YggN is an uncharacterized protein from Escherichia coli O6:H1. The site considered here is a long, mostly helical surface with contributions from loops and strands, where many hydrophobic side chains lie among polar and charged ones.

The target sequence is: MMRKMLLAAALSVTAMTAHADYQCSVTPRDDVIVSPQTVQVKGENGNLVITPDGNVMYNGKQYSLNAAQREQAKDYQAELRSTLPWIDEGAKSRVEKARIALDKIIVQEMGESSKMRSRLTKLDAQLKEQMNRIIETRSDGLTFHYKAIDQVRAEGQQLVNQAMGGILQDSINEMGAKAVLKSGGNPLQNVLGSLGGLQSSIQTEWKKQEKDFQQFGKDVCSRVVTLEDSRKALVGNLK

The starting design, a 65-residue minibinder with two helices, is: NKAKEKFEDVKGKVEAVEKITKDVKKNSKDPKEKKVAVKTYLSFLIVLILYRFFHDYIMLFIPRN

Every structure and binding outcome described here comes from computational prediction, not from measurement. Each mutant is built on, and compared with, the best design so far, called the current lead.

We begin with V14L+K25L+R52K. In the binder's first helix, Val14 has no steady target contact and Lys25 only grazes target Asn186 and Leu188. Arg52, in the second helix, hydrogen-bonds to the backbone of target Ala15 and Met16, rests against Met16 and Trp206, and forms a salt bridge with Glu210. Predicted binding is slightly stronger, and this mutant becomes the current lead. The binder shifts position, Leu14 reaches target Val13, and Leu25 finds no regular partner. Lys52 keeps only the salt bridge, suggesting that a positive charge may suffice there, but no single mutation can take the credit.

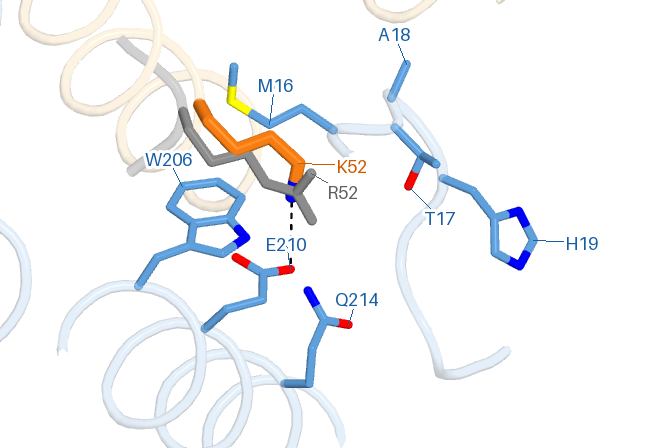
R52K, with the old side chain in gray, the new one in orange, and target residues including Met16, Trp206 and Glu210 in blue. Dashes in these pictures mark polar contacts in a single prediction; only those that persist from model to model count as bonds in the text.

K34W replaces a lysine early in the second helix that lies against target Leu188. The mutant is a poorer predicted binder and is set aside. The tryptophan meets target Arg3 and Lys4 instead, while the binder's first helix loses contacts with target Arg153 and Gln157. The bulky ring may favor a different arrangement at the expense of contacts elsewhere.

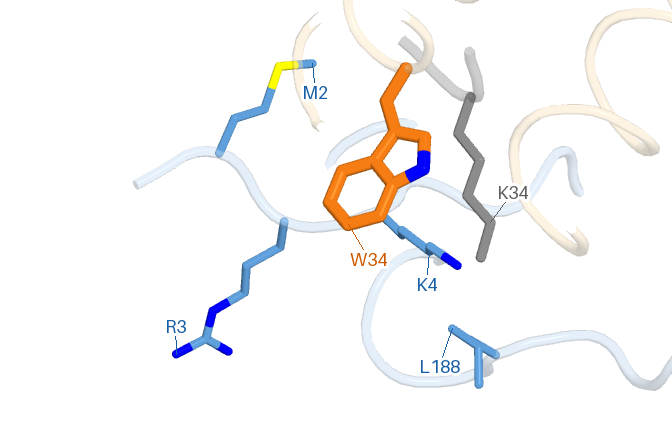
K34W with target Met2, Arg3, Lys4 and Leu188.

Binder Asp56, in the second helix, touches target Phe213 and sits near the like charge of Glu210. With D56M, the modelled interface deteriorates slightly, so aspartate stays. Methionine packs against both target residues and removes the apparent repulsion, which leaves the result unexplained locally. Distant losses, including the hydrogen bond from binder Lys6 to target Gln157, may contribute.

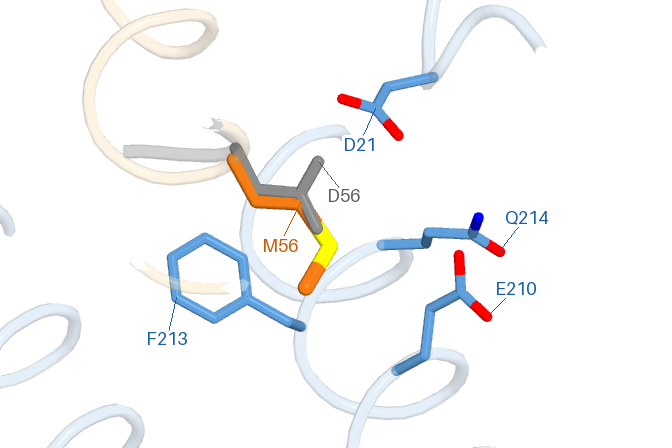
D56M beside target Asp21, Glu210, Phe213 and Gln214.

F7S removes a first-helix aromatic ring that rests on target Thr17 and Ala18. This mutant is predicted to bind more weakly and is dropped. Serine hydrogen-bonds to target His19, but the binder moves, and its Lys2 and Ala3 lose contact with target Arg153. The phenyl ring probably helps seat the first helix in a way that a small polar group cannot.

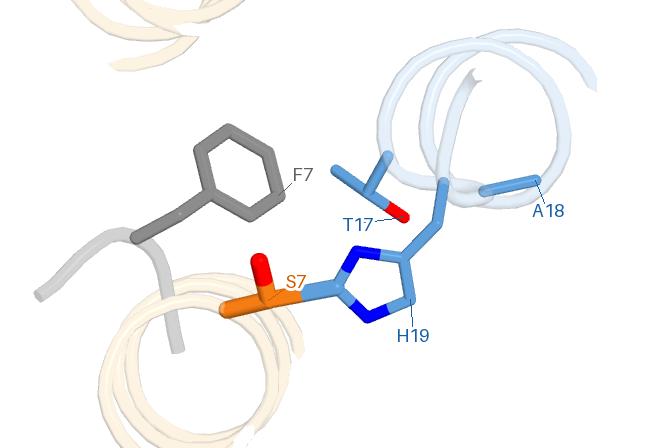
F7S with target Thr17, Ala18 and His19.

I58E puts an acid in place of a second-helix isoleucine that contacts target Val152 and Arg153. The mutation is predicted to be tolerated, without gain, and the current lead stands. Glutamate still touches Arg153 but loses Val152, and no salt bridge appears. A favorable neighboring charge may roughly offset the lost hydrophobic packing.

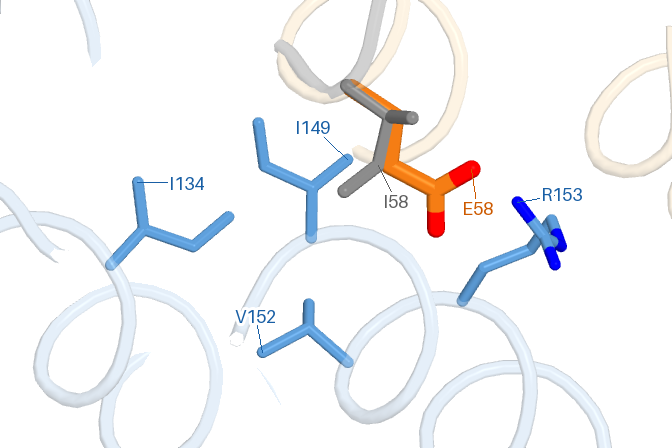
I58E near target Ile134, Ile149, Val152 and Arg153.

Now consider V36I+D56F+R64N. Binder Val36 lies against target Ser171, Glu174 and Met175, and binder Asp56 against target Phe213. Arg64, in the binder's tail, hydrogen-bonds to target His19 and pairs backbone to backbone with Cys24. Predicted binding is about the same, and the combination is not kept. Ile36 retains valine's partners, while Phe56 contacts target Tyr22, Trp206, Glu210 and Phe213. Asn64 trades target His19 for Gln23 and keeps the Cys24 bond. The individual effects could be small or could cancel.

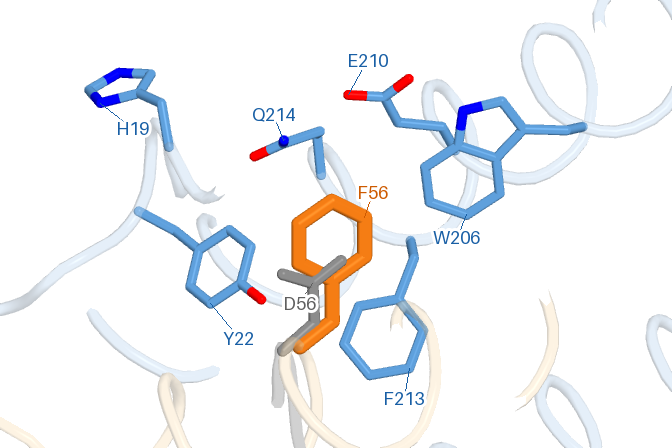
D56F among target residues including Tyr22, Trp206, Glu210 and Phe213.

D9E+K35E+I49K spans both helices. Binder Asp9 hydrogen-bonds to target Gln157, Lys35 touches target Val191, and Ile49 packs against target Leu102 and Trp206. The modelled interface is about as good as before, so the current lead is unchanged. Glu9 preserves the hydrogen bond, and Glu35 reaches target Leu192 and Leu195 but approaches the like charge of Glu174. Lys49 keeps isoleucine's partners and adds target Met16 and a salt bridge to Glu210, which may compensate for placing a charge in hydrophobic surroundings.

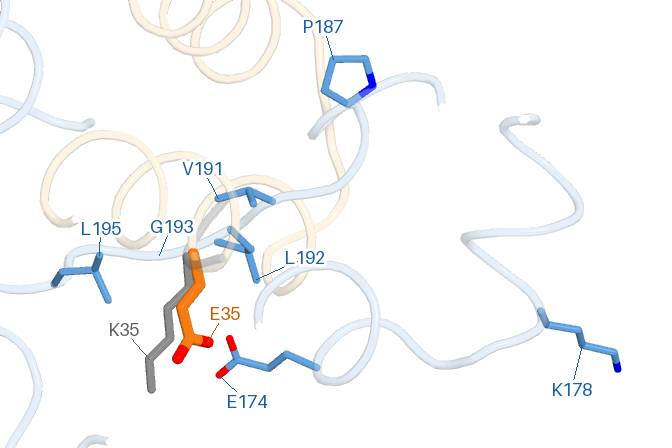
K35E with target residues including Glu174, Val191, Leu192 and Leu195.

F53P alters a second-helix phenylalanine nestled among target Ala98, Trp206, Gln209 and Phe213. Predicted binding hardly changes, and the mutation is not adopted. The binder repositions, bringing proline against target Arg94 and Val95. Proline lacks a backbone amide hydrogen and usually disrupts a helix, and these contacts do not explain its tolerance here.

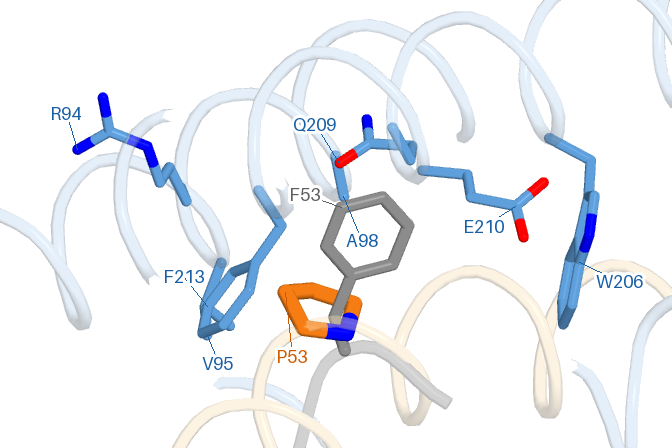
F53P with target residues including Arg94, Val95, Trp206 and Phe213.

One turn along, binder Tyr57 packs against target Ala91, Met131 and Ile134 and hydrogen-bonds to the Met131 backbone. Y57M is predicted to be damaging, so tyrosine remains. Methionine still touches Ala91 and Met131, but the Ile134 contact and the hydrogen bond disappear, and the binder shifts. A flexible chain seems a poor substitute for a rigid ring carrying a hydroxyl.

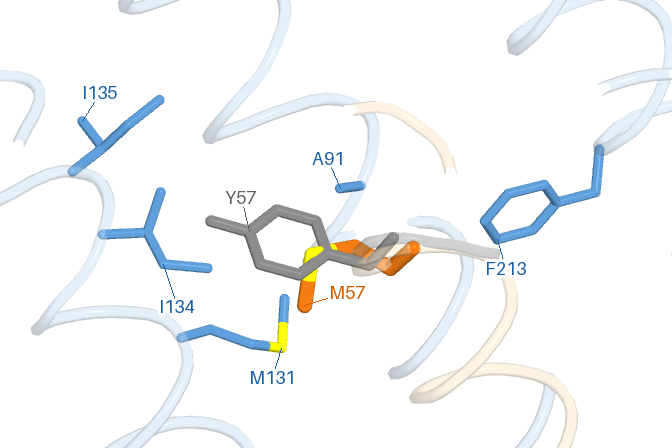
Y57M with target residues including Ala91, Met131 and Ile134.

R64N on its own replaces the tail arginine that bonds to target His19 and the Cys24 backbone. This mutant is predicted to bind more tightly and becomes the current lead. In this model the asparagine only brushes target Ala20, Tyr22, Gln23 and Cys24, so new contacts do not account for the gain. A shorter, neutral side chain may be easier to accommodate beside this target loop. The accompanying mutations in V36I+D56F+R64N may have masked that benefit.

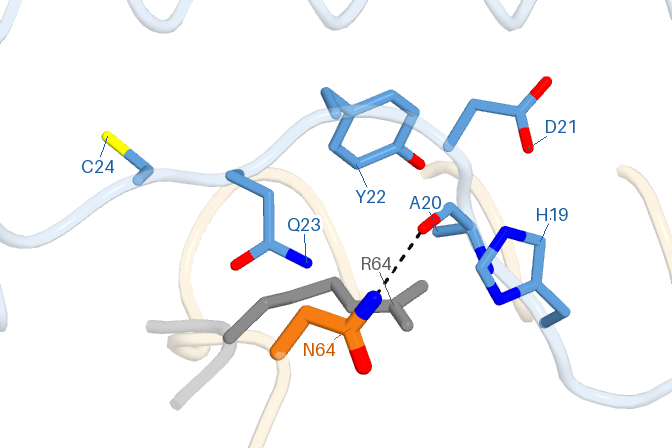
R64N beside the target loop from His19 to Cys24.

F7Y adds a hydroxyl to the binder ring that lies on target Thr17 and Ala18. The modelled interface deteriorates, and phenylalanine is retained. Tyrosine contacts target Met16, Ala18 and Leu198 as the binder moves, forming backbone hydrogen bonds from its first helix to target Gly196, Gly197 and Leu198. Both serine and tyrosine displace the binder, suggesting that this position prefers a wholly nonpolar ring.

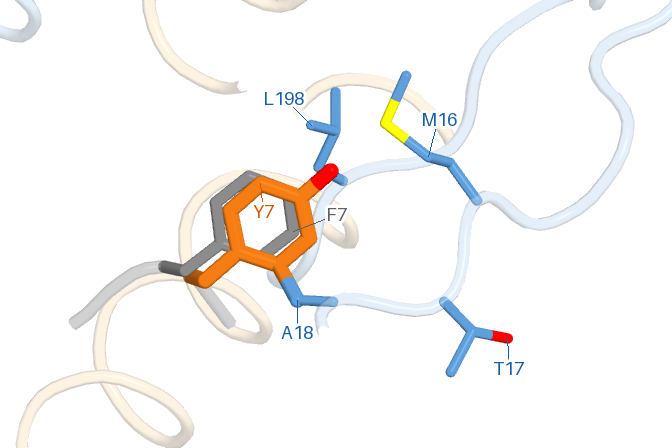
F7Y with target Met16, Thr17, Ala18 and Leu198.

F44Y+H55L+L60W changes three second-helix residues. Phe44 contacts target Met164, Ile167 and Leu168, His55 hydrogen-bonds to the backbone of target Ala18, and Leu60 touches target Tyr22, Phe213 and Val220. The result is a poorer predicted binder, and none of the mutations is carried forward. Tyr44 gains a hydrogen bond to the target Met164 backbone but loses Leu168, and Leu55 has no lasting contact. Trp60 reaches further, to target Ile87, Ala91, Phe216 and Gly217. The losses may outweigh this added packing, although the blame cannot be assigned to one mutation.

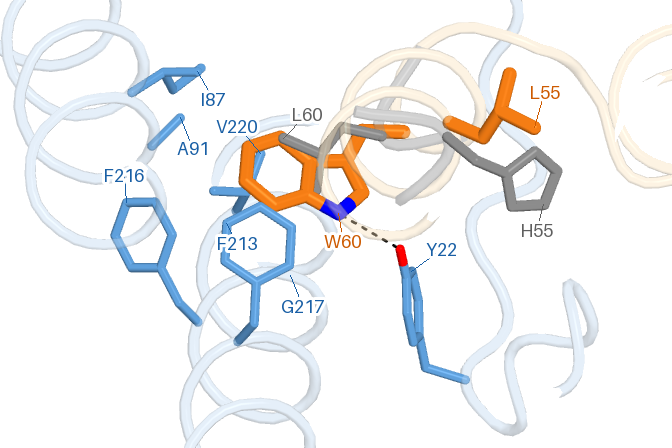
L60W and H55L with target residues including Tyr22, Ile87, Phe213, Phe216 and Val220.

A3W enlarges a residue near the binder's amino terminus that touches target Arg153. Predicted binding is weaker, and alanine stays. Tryptophan adds target Ile149 and Asp150, but binder Lys2 loses its packing against Arg153, and binder Lys6 comes close to that positive charge. The ring may crowd this end of the helix into a less favorable position.

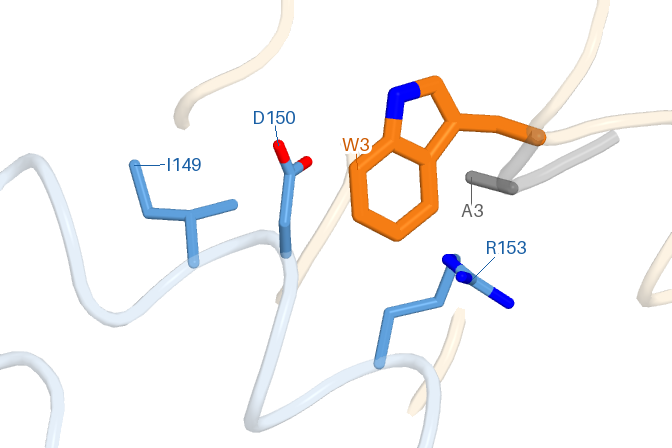
A3W with target Ile149, Asp150 and Arg153.

K6D reverses the charge of a first-helix lysine that rests against target Gln157. The modelled interface improves, making this mutant the current lead. Aspartate forms a salt bridge with target Arg153 and stays against Gln157, adding a backbone hydrogen bond to it. Binder Asp9 also regains a hydrogen bond to that glutamine. Charge complementarity is the likely reason, since an acid attracts the arginine where a lysine would repel it.

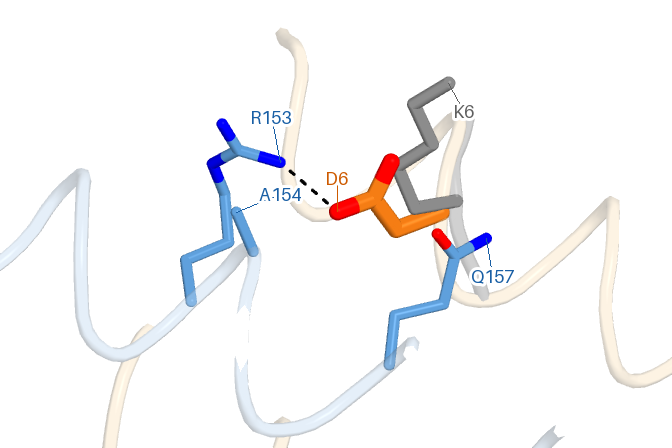
K6D with target Arg153, Ala154 and Gln157.

At the end of the second helix, binder Phe61 sits among target Ile134, Phe144 and Ile149. F61I leaves predicted binding essentially level and is not taken up. Isoleucine keeps both target isoleucines as partners but loses Phe144. Hydrophobic character appears to matter more here than aromaticity.

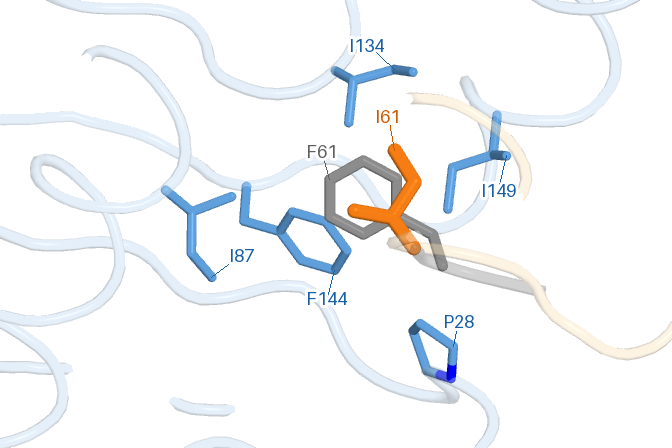
F61I with target residues including Ile134, Phe144 and Ile149.

Next take E18W+L50Y+D56V. Binder Glu18 scarcely reaches target Val13, while Leu50 lies against target Leu123, Asp124 and Leu127. Binder Asp56, still beside target Glu210 and Phe213, now also hydrogen-bonds to Gln214 and, through its backbone, to Tyr22. The combination is predicted to be tolerated, but it does not displace the current lead. Trp18 meets target Leu6 and Ala10, and Tyr50 extends its packing and hydrogen-bonds to target Asp124. Val56 keeps only target Phe213, so its lost hydrogen bonds may offset those gains.

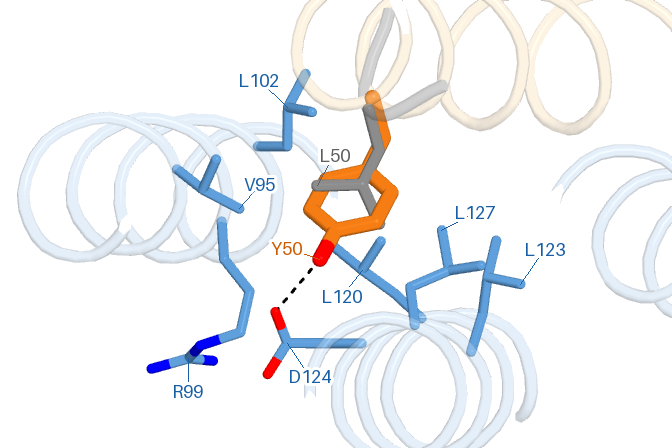
L50Y among target residues including Leu102, Leu123, Asp124 and Leu127.

H55W replaces the binder histidine that touches target Ala18 and hydrogen-bonds to its backbone. The mutant is predicted to bind about as tightly as the current lead, which is kept. Tryptophan spreads across target Ala18, His19 and Ala20 without the hydrogen bond, plausibly an even exchange of a polar contact for broader packing.

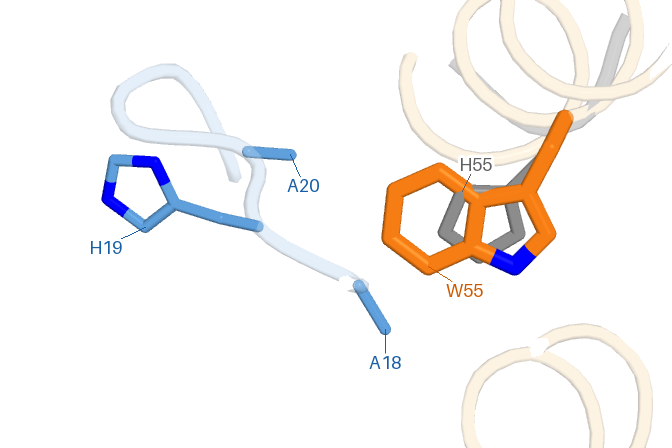
H55W with target Ala18, His19 and Ala20.

The best design overall carries K6D+V14L+K25L+R52K+R64N. It is a far better predicted binder than the starting design, and its interface is modelled with confidence.

Its sequence is: NKAKEDFEDVKGKLEAVEKITKDVLKNSKDPKEKKVAVKTYLSFLIVLILYKFFHDYIMLFIPNN

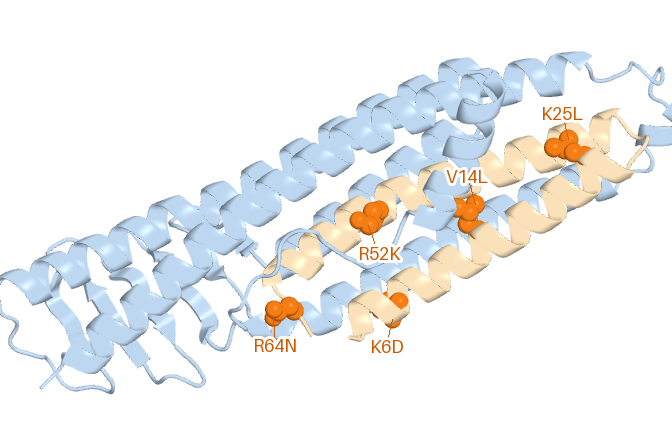
The whole final complex, with the target in pale blue, the binder in pale orange, and the side chains that differ from the start as orange spheres.

Against YggN, the predictions favor a long helix rich in hydrophobic side chains. Binder Phe44, Ile46, Ile49 and Leu50 cover target residues including Leu102, Leu123, Met164 and Trp206, while binder Phe54, Tyr57 and Phe61 continue across target Met131, Ile134 and Ile149. Tyrosine is preferred to methionine at binder position 57, whereas positions 53, 55, 58 and 61 each accept the single substitution tried. On the first helix, the models favor phenylalanine at position 7 and a small residue at position 3.

Around this core, the favored design matches the target's charges, with binder Asp6 facing target Arg153, binder Lys39 facing target Glu174, and binder Lys52 facing target Glu210. The clearest individual gains in predicted binding come from an acid at position 6 and a short, neutral asparagine at position 64. The predictions argue against tryptophan at binder positions 3 and 34 and against serine or tyrosine at position 7, and no mutant with a hydrophobic replacement for binder Asp56 shows an advantage. A side chain that touches more of this target does not, for that reason alone, make a better predicted binder.